# Mutating a minibinder against a CarD-like protein

The target was a CarD-like/TRCF RNAP-interacting domain-containing protein from the Terrabacteria group.

Target sequence: MKMYKVGDLILYGSTGVCRVDDITHDVPGREGQDQLYYVLTPLYQDFTIYVPTDTTKVFMRPIISRDEAEELIKGIPEMHVDAYSGRNMNKLARHYEASMETYDCHELLEVCISTYAKKQAAEKQNRKLGAIDEKYMKRAEDLLFGELAAALGVDRDQVNEYVVEKINRDYLGSEDYSN

Starting binder: DPLAVDPVIEDEDEDSPDPDIYILLLSKEEKKKLKKMDKKDKKKVLKKNMIRLRIKGLKDFKVKDGIITYRLKKDGKLSEELEYTIKEFVKLYQ

Here is the predicted structure of the unmutated complex.
Amino acid sequence: MKMYKVGDLILYGSTGVCRVDDITHDVPGREGQDQLYYVLTPLYQDFTIYVPTDTTKVFMRPIISRDEAEELIKGIPEMHVDAYSGRNMNKLARHYEASMETYDCHELLEVCISTYAKKQAAEKQNRKLGAIDEKYMKRAEDLLFGELAAALGVDRDQVNEYVVEKINRDYLGSEDYSN
Amino acid sequence: DPLAVDPVIEDEDEDSPDPDIYILLLSKEEKKKLKKMDKKDKKKVLKKNMIRLRIKGLKDFKVKDGIITYRLKKDGKLSEELEYTIKEFVKLYQ
Repeated sequence: MKMYKVGDLILYGSTGVCRVDDITHDVPGREGQDQLYYVLTPLYQDFTIYVPTDTTKVFMRPIISRDEAEELIKGIPEMHVDAYSGRNMNKLARHYEASMETYDCHELLEVCISTYAKKQAAEKQNRKLGAIDEKYMKRAEDLLFGELAAALGVDRDQVNEYVVEKINRDYLGSEDYSN
Repeated sequence: DPLAVDPVIEDEDEDSPDPDIYILLLSKEEKKKLKKMDKKDKKKVLKKNMIRLRIKGLKDFKVKDGIITYRLKKDGKLSEELEYTIKEFVKLYQ
């Protein structure tokens, strides 16, 4: 059931975290419709969304709880993430896109960890991370860190720095990637 | 036109069974002006900037600092990221 209330924070597809600001029949300039709408305000973007409350066109869920966010971060050292090793750029992009389209925090975190591992390995060889890897690393960061910041009630830049450092120290350091 | 991925394949049927999603696109300058307007002028600005979002295959739609970015999925393939100002986007899809 996807009956949200005013004040709820939800994940709205690739737009990311939105706040439900209103539930209304009145879309400005299109009043008199029978359709009920959520009025959504993205936390990190500059537009407003009027979406039918019964839509199936866009993925929506509540954001994870503070406790769930803390457990996800706490669990980083025990994750087992294999980087995709294929050299076909189309297959690589499809691999990442499949993970992104789950809108699952654990899947997004796996994308971050695997791309950070690839970036670290490339840097040890004086090479740059591949363009496809970098694009999906940034997309996964945008979605995941935005949600984590909202769930934890902290500034997004602080979460980005904290989570990236934790992955590098506690996962990649324990996997012997950093030294 | 590489920009025209049939984004206007909407018919003239006002009672379409597919509920529409709308977005409100206002620049920071327009938002500042809006706060100083009376209710009548506010409603006019809101109506003018309300857009019915009917773009097939739309992915990763973002609006930040007056710039719109998105990708289009057609036949299972995602385009490179497209980038427009709000004015350019409105003209393209009106």

Every structure here was predicted, and every effect on binding was computed from the modelled interface rather than measured.

## 1. Positions 25, 61 and 78

We begin with three mutations in the binder's loops: leucine 25 to lysine, phenylalanine 61 to arginine and leucine 78 to phenylalanine. Predicted affinity fell sharply. Lys25 formed a salt bridge with the target's Asp46, but the pose shifted, position 61 left the target's Phe47, and position 78 left its Glu97. The new charge pair apparently could not repay the lost packing.

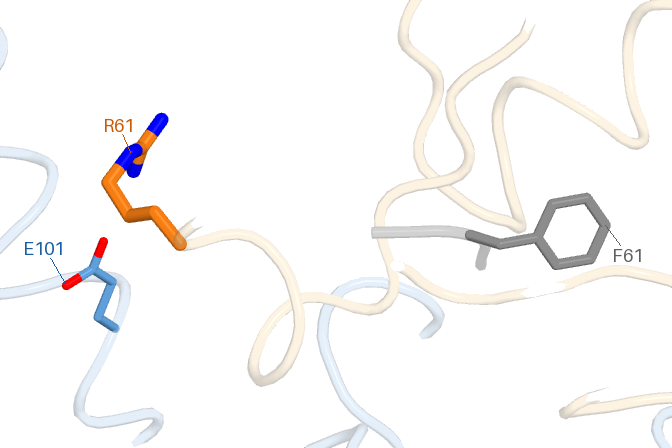
Phenylalanine 61 to arginine near the target's Glu101, with the old binder overlaid on the new pose (old side chain gray, new orange, target residues blue). In every panel, a dashed line is a polar contact in that particular model; the text counts only contacts that most of the models share.

## 2. Positions 20, 41 and 82

Next came aspartate 20 to proline, aspartate 41 to glutamate and leucine 82 to lysine. Predicted affinity held about level. Loop position 20, which had only grazed the target, now hydrogen-bonded through its backbone to the target's Tyr37. The other two positions made no lasting contact, and the starting design remained the running best.

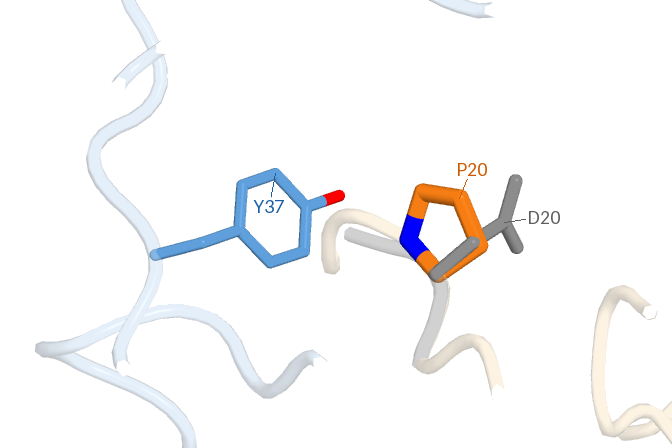
Aspartate 20 to proline, beside the target's Tyr37.

## 3. Positions 8, 50 and 61

With valine 8 to threonine, methionine 50 to alanine and phenylalanine 61 to isoleucine, the modelled interface deteriorated badly. From the binder's second strand, Met50 had reached the target's Val27, Pro28 and Tyr50; alanine offered only a backbone hydrogen bond to Arg30. Ile61 lost the target's Phe47. Both shorter side chains probably left hydrophobic surface uncovered.

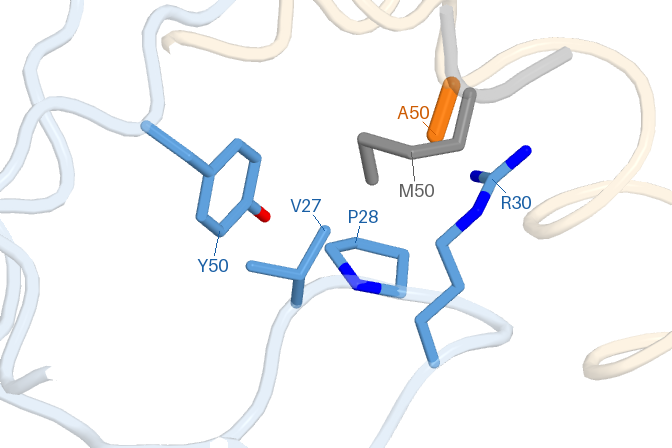
Methionine 50 to alanine, with the target's Val27, Pro28, Arg30 and Tyr50.

## 4. Positions 24, 46 and 60

This variant combined leucine 24 to tryptophan, leucine 46 to glutamate and aspartate 60 to histidine. It underperformed severely in silico, and the binder could not be placed reliably. Leu24 had paired its backbone with the target's Thr48, while helical Leu46 had rested on the target's Pro28. Added bulk or charge at these sites may have been disruptive.

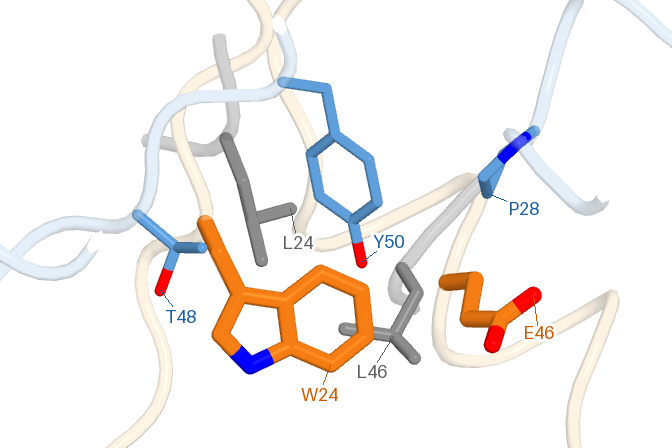
Leucine 24 to tryptophan and leucine 46 to glutamate, with the target's Pro28, Thr48 and Tyr50.

## 5. Positions 20, 53 and 78

Now consider aspartate 20 to proline, leucine 53 to glycine and leucine 78 to glutamate. Predicted affinity rose, and all three were carried into a new running best. Leu78 had leaned on the target's Glu97, whereas glutamate formed salt bridges with its helical Lys135 and Arg139. Pro20 again bonded to the target's Tyr37, and Gly53 made no steady contact. Matching an acid to that basic patch was a plausible cause, though it was not tested alone.

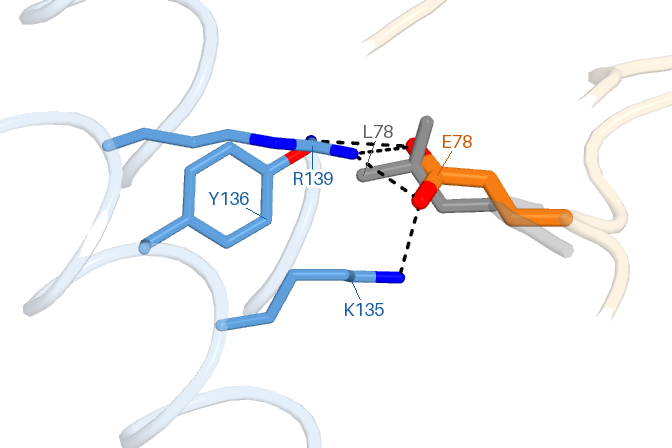
Leucine 78 to glutamate, with the target's Lys135, Tyr136 and Arg139 and the old binder overlaid on the new pose.

## 6. Positions 18, 52 and 77

After aspartate 18 to glutamate, arginine 52 to proline and lysine 77 to isoleucine, the modelled interface improved, and this variant became the running best. Asp18 had rested against the target's Lys57; glutamate, one carbon longer, added a salt bridge. The binder's Asp13 and Ser16 also engaged that lysine. Positions 52 and 77 stayed off the target, though they may have helped indirectly.

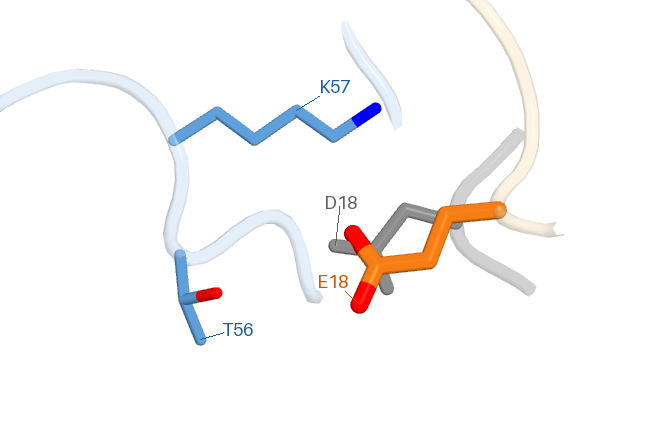
Aspartate 18 to glutamate, beside the target's Thr56 and Lys57.

## 7. Positions 21, 24 and 46

Here the mutations were isoleucine 21 to phenylalanine, leucine 24 to tyrosine and leucine 46 to valine. Predicted affinity dropped steeply. Ile21 had touched the target's Val51, and phenylalanine spread farther, reaching Lys57 and its neighbors. However, the binder's Asp13 and Ser16 released that lysine, and position 24 moved off the target's Tyr50. Broader packing seems to have come at the expense of polar contacts.

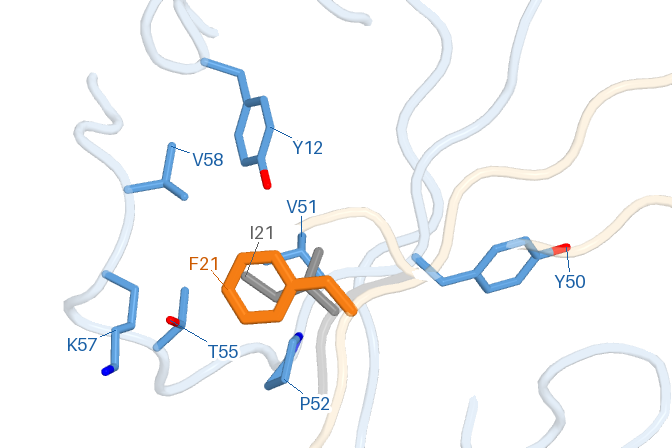
Isoleucine 21 to phenylalanine, with the target's Val51, Pro52, Thr55, Lys57 and Val58.

## 8. Positions 20, 60 and 78

Proline 20 to lysine, aspartate 60 to tyrosine and glutamate 78 to aspartate together underperformed by a wide margin in silico. Lys20 kept the backbone bond to the target's Tyr37. Tyr60 hydrogen-bonded to the target's Lys135 and Arg139, but gave up aspartate's salt bridge with the latter. Asp78 held neither residue, suggesting that length mattered as well as charge.

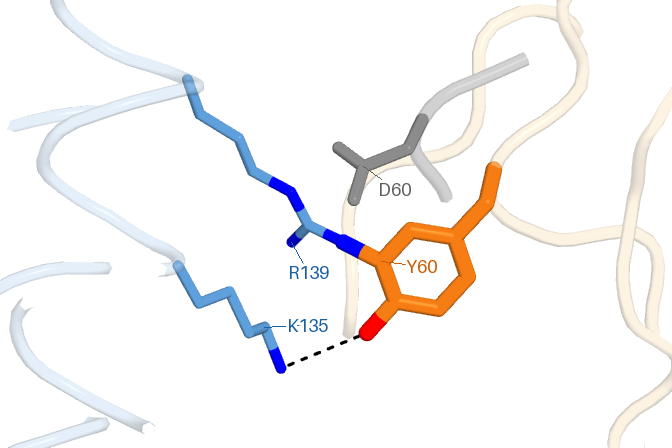
Aspartate 60 to tyrosine, with the target's Lys135 and Arg139.

## 9. Positions 20, 53 and 78

These positions returned with proline 20 to aspartate, glycine 53 to aspartate and glutamate 78 to leucine. The modelled interface deteriorated greatly. Asp20 and Asp53 formed salt bridges with the target's Lys57 and Arg30, respectively, but the pose shifted and the binder's Asp13 and Ser16 left Lys57. Uncharged Leu78 could not replace glutamate at the basic patch.

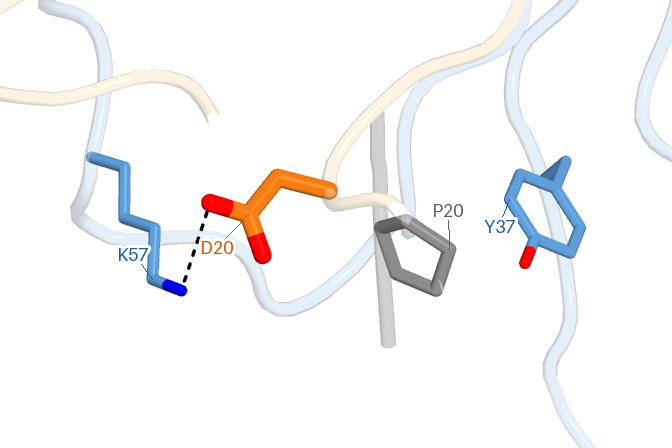
Proline 20 to aspartate, with the target's Tyr37 and Lys57.

## 10. Positions 22, 24 and 61

We turn to tyrosine 22 to leucine, leucine 24 to phenylalanine and phenylalanine 61 to isoleucine. Predicted affinity fell. In the binder's first strand, Tyr22 had nestled among the target's Val27, Arg30, Tyr37 and Tyr50; leucine kept only the backbone pairing with Tyr50. Ile61 again missed the target's Phe47. Phe24 reached the target's Pro28, perhaps cushioning the loss of two rings.

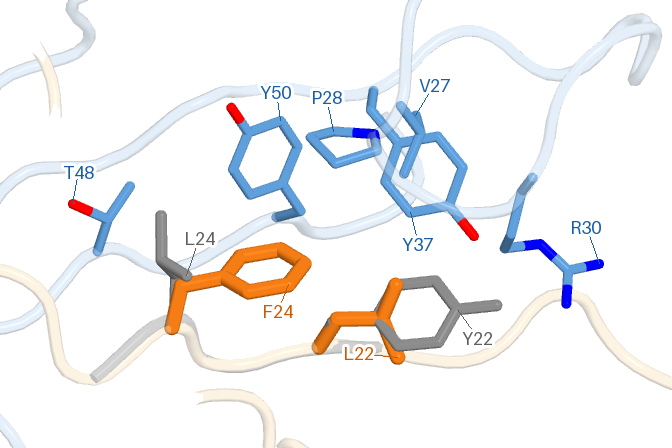
Tyrosine 22 to leucine and leucine 24 to phenylalanine, with the target's Val27, Pro28, Arg30, Tyr37, Thr48 and Tyr50.

## 11. Positions 47, 61 and 78

A large fall in predicted affinity followed lysine 47 to arginine, phenylalanine 61 to leucine and glutamate 78 to alanine. From the binder's helix, Arg47 still touched the target's Gly29 and added a salt bridge with Glu31. But Leu61 lost the target's Phe47, Ala78 lost the basic patch, and the pose shifted. Those losses likely outweighed the gain.

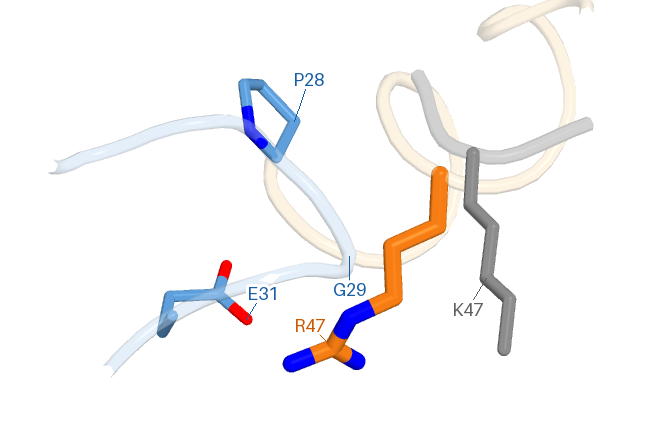
Lysine 47 to arginine, with the target's Pro28, Gly29 and Glu31.

## 12. Positions 22, 23 and 47

With tyrosine 22 to aspartate, isoleucine 23 to methionine and lysine 47 to histidine, the modelled interface deteriorated drastically, and no dependable pose emerged. Ile23 had touched the target's Phe47, and Lys47 its Gly29. Replacing the well-packed ring of Tyr22 with a short acid, which also forms strands poorly, was a likely contributor.

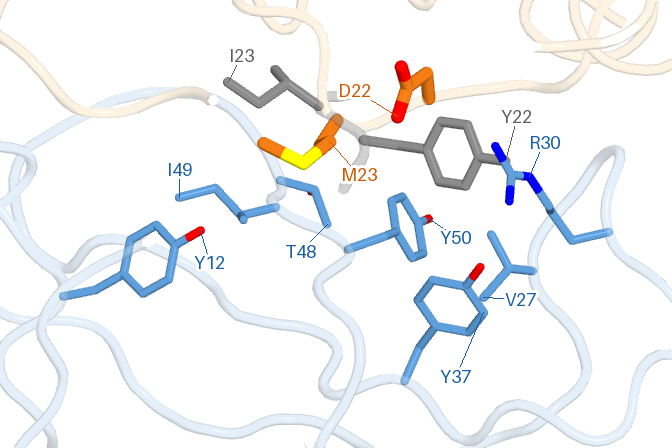
Tyrosine 22 to aspartate and isoleucine 23 to methionine, with the target's Val27, Arg30, Tyr37, Thr48, Ile49 and Tyr50.

## 13. Positions 7, 43 and 77

This variant carried proline 7 to leucine, lysine 43 to glutamate and isoleucine 77 to lysine. It underperformed heavily in silico, in a different pose. Position 7, previously uninvolved, paired its backbone with the target's Thr48 and Tyr50, the former partners of the binder's first strand. Proline lacks an amide hydrogen, so removing it may have allowed this rival pairing. Reversing the charge at position 43 also ended a salt bridge with the target's Glu31.

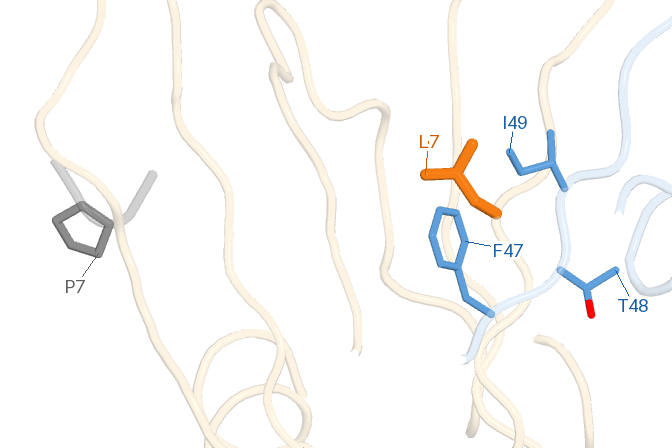
Proline 7 to leucine, with the target's Phe47, Thr48 and Ile49 and the old binder overlaid on the new pose.

## 14. Positions 18, 20 and 60

Glutamate 18 to arginine, proline 20 to leucine and aspartate 60 to tyrosine sent predicted affinity far down. Arg18 left the target's Lys57, as like charges would suggest, and Leu20 lost the bond to its Tyr37. Tyr60 lay against the target's Ser14 and Arg139, again without a salt bridge.

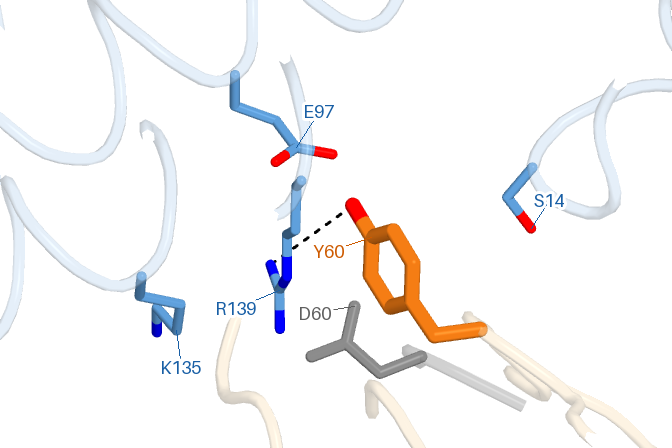
Aspartate 60 to tyrosine, with the target's Ser14, Glu97, Lys135 and Arg139.

## 15. Positions 21, 50 and 54

Under isoleucine 21 to phenylalanine, methionine 50 to leucine and arginine 54 to alanine, the modelled interface deteriorated sharply. Phe21 added contact with the target's Ile49, and Leu50 stayed on its Tyr50. Ala54 removed a like charge beside the target's Lys57, but also the packing on Lys57 and Val58. The binder's Glu18 and Ser16 lost their bonds to that lysine, which may explain the decline.

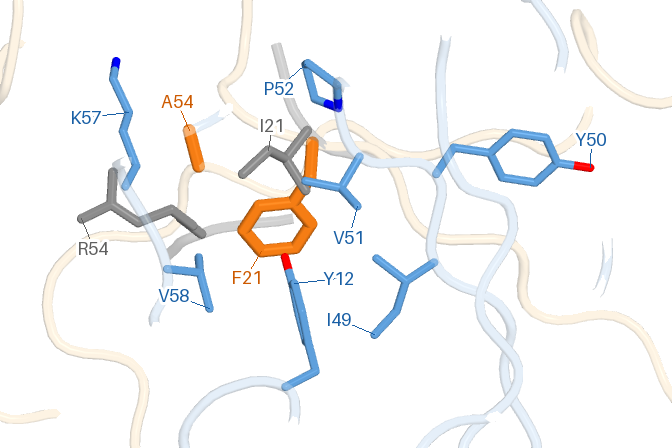
Isoleucine 21 to phenylalanine and arginine 54 to alanine, with the target's Ile49, Val51, Lys57 and Val58.

## What the predictions favor

Variant 6 was the best overall, and it far outperformed the starting design in silico. It carried Glu18, Pro20, Pro52, Gly53, Ile77 and Glu78.

Final binder: DPLAVDPVIEDEDEDSPEPPIYILLLSKEEKKKLKKMDKKDKKKVLKKNMIPGRIKGLKDFKVKDGIITYRLKKDGIESEELEYTIKEFVKLYQ

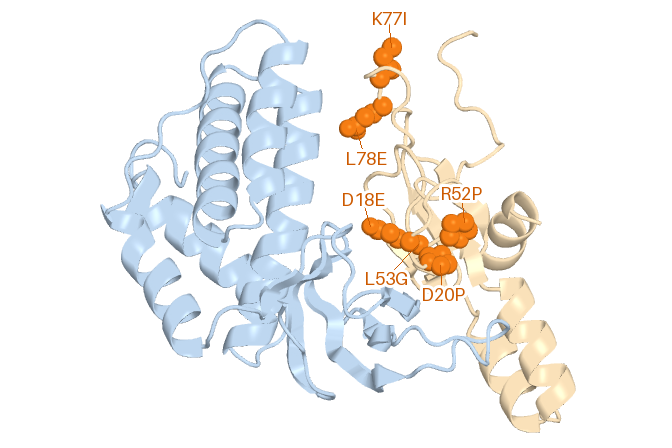
The final complex, with the target pale blue, the binder pale orange and the mutated side chains as orange spheres.

The predictions favored a binder strand whose Tyr22 and Leu24 paired with the target's Tyr50 and Thr48, with an aromatic ring at position 22. They also favored hydrophobic cover for the target's Phe47, supplied by the binder's Ile23, Leu25, Phe61 and Val63. No replacement for Phe61 kept that contact.

Around this core, the predictions favored acids facing the target's basic residues. The binder's Asp13 and Glu18 held Lys57, its Asp60 held Arg139, and its long Glu78 reached both Lys135 and Arg139. Conversely, the binder's Lys43, Lys59 and Lys62 met the target's Glu31, Glu97 and Asp142.

Because mutations came in groups, individual verdicts remain inferences. Still, the predictions argued against phenylalanine at binder position 21, losing the rings at 22 or 61, removing the acids at 18 or 60, shortening or neutralizing Glu78, and possibly replacing Pro7. New contacts did not raise predicted affinity when they came with the loss of these anchors.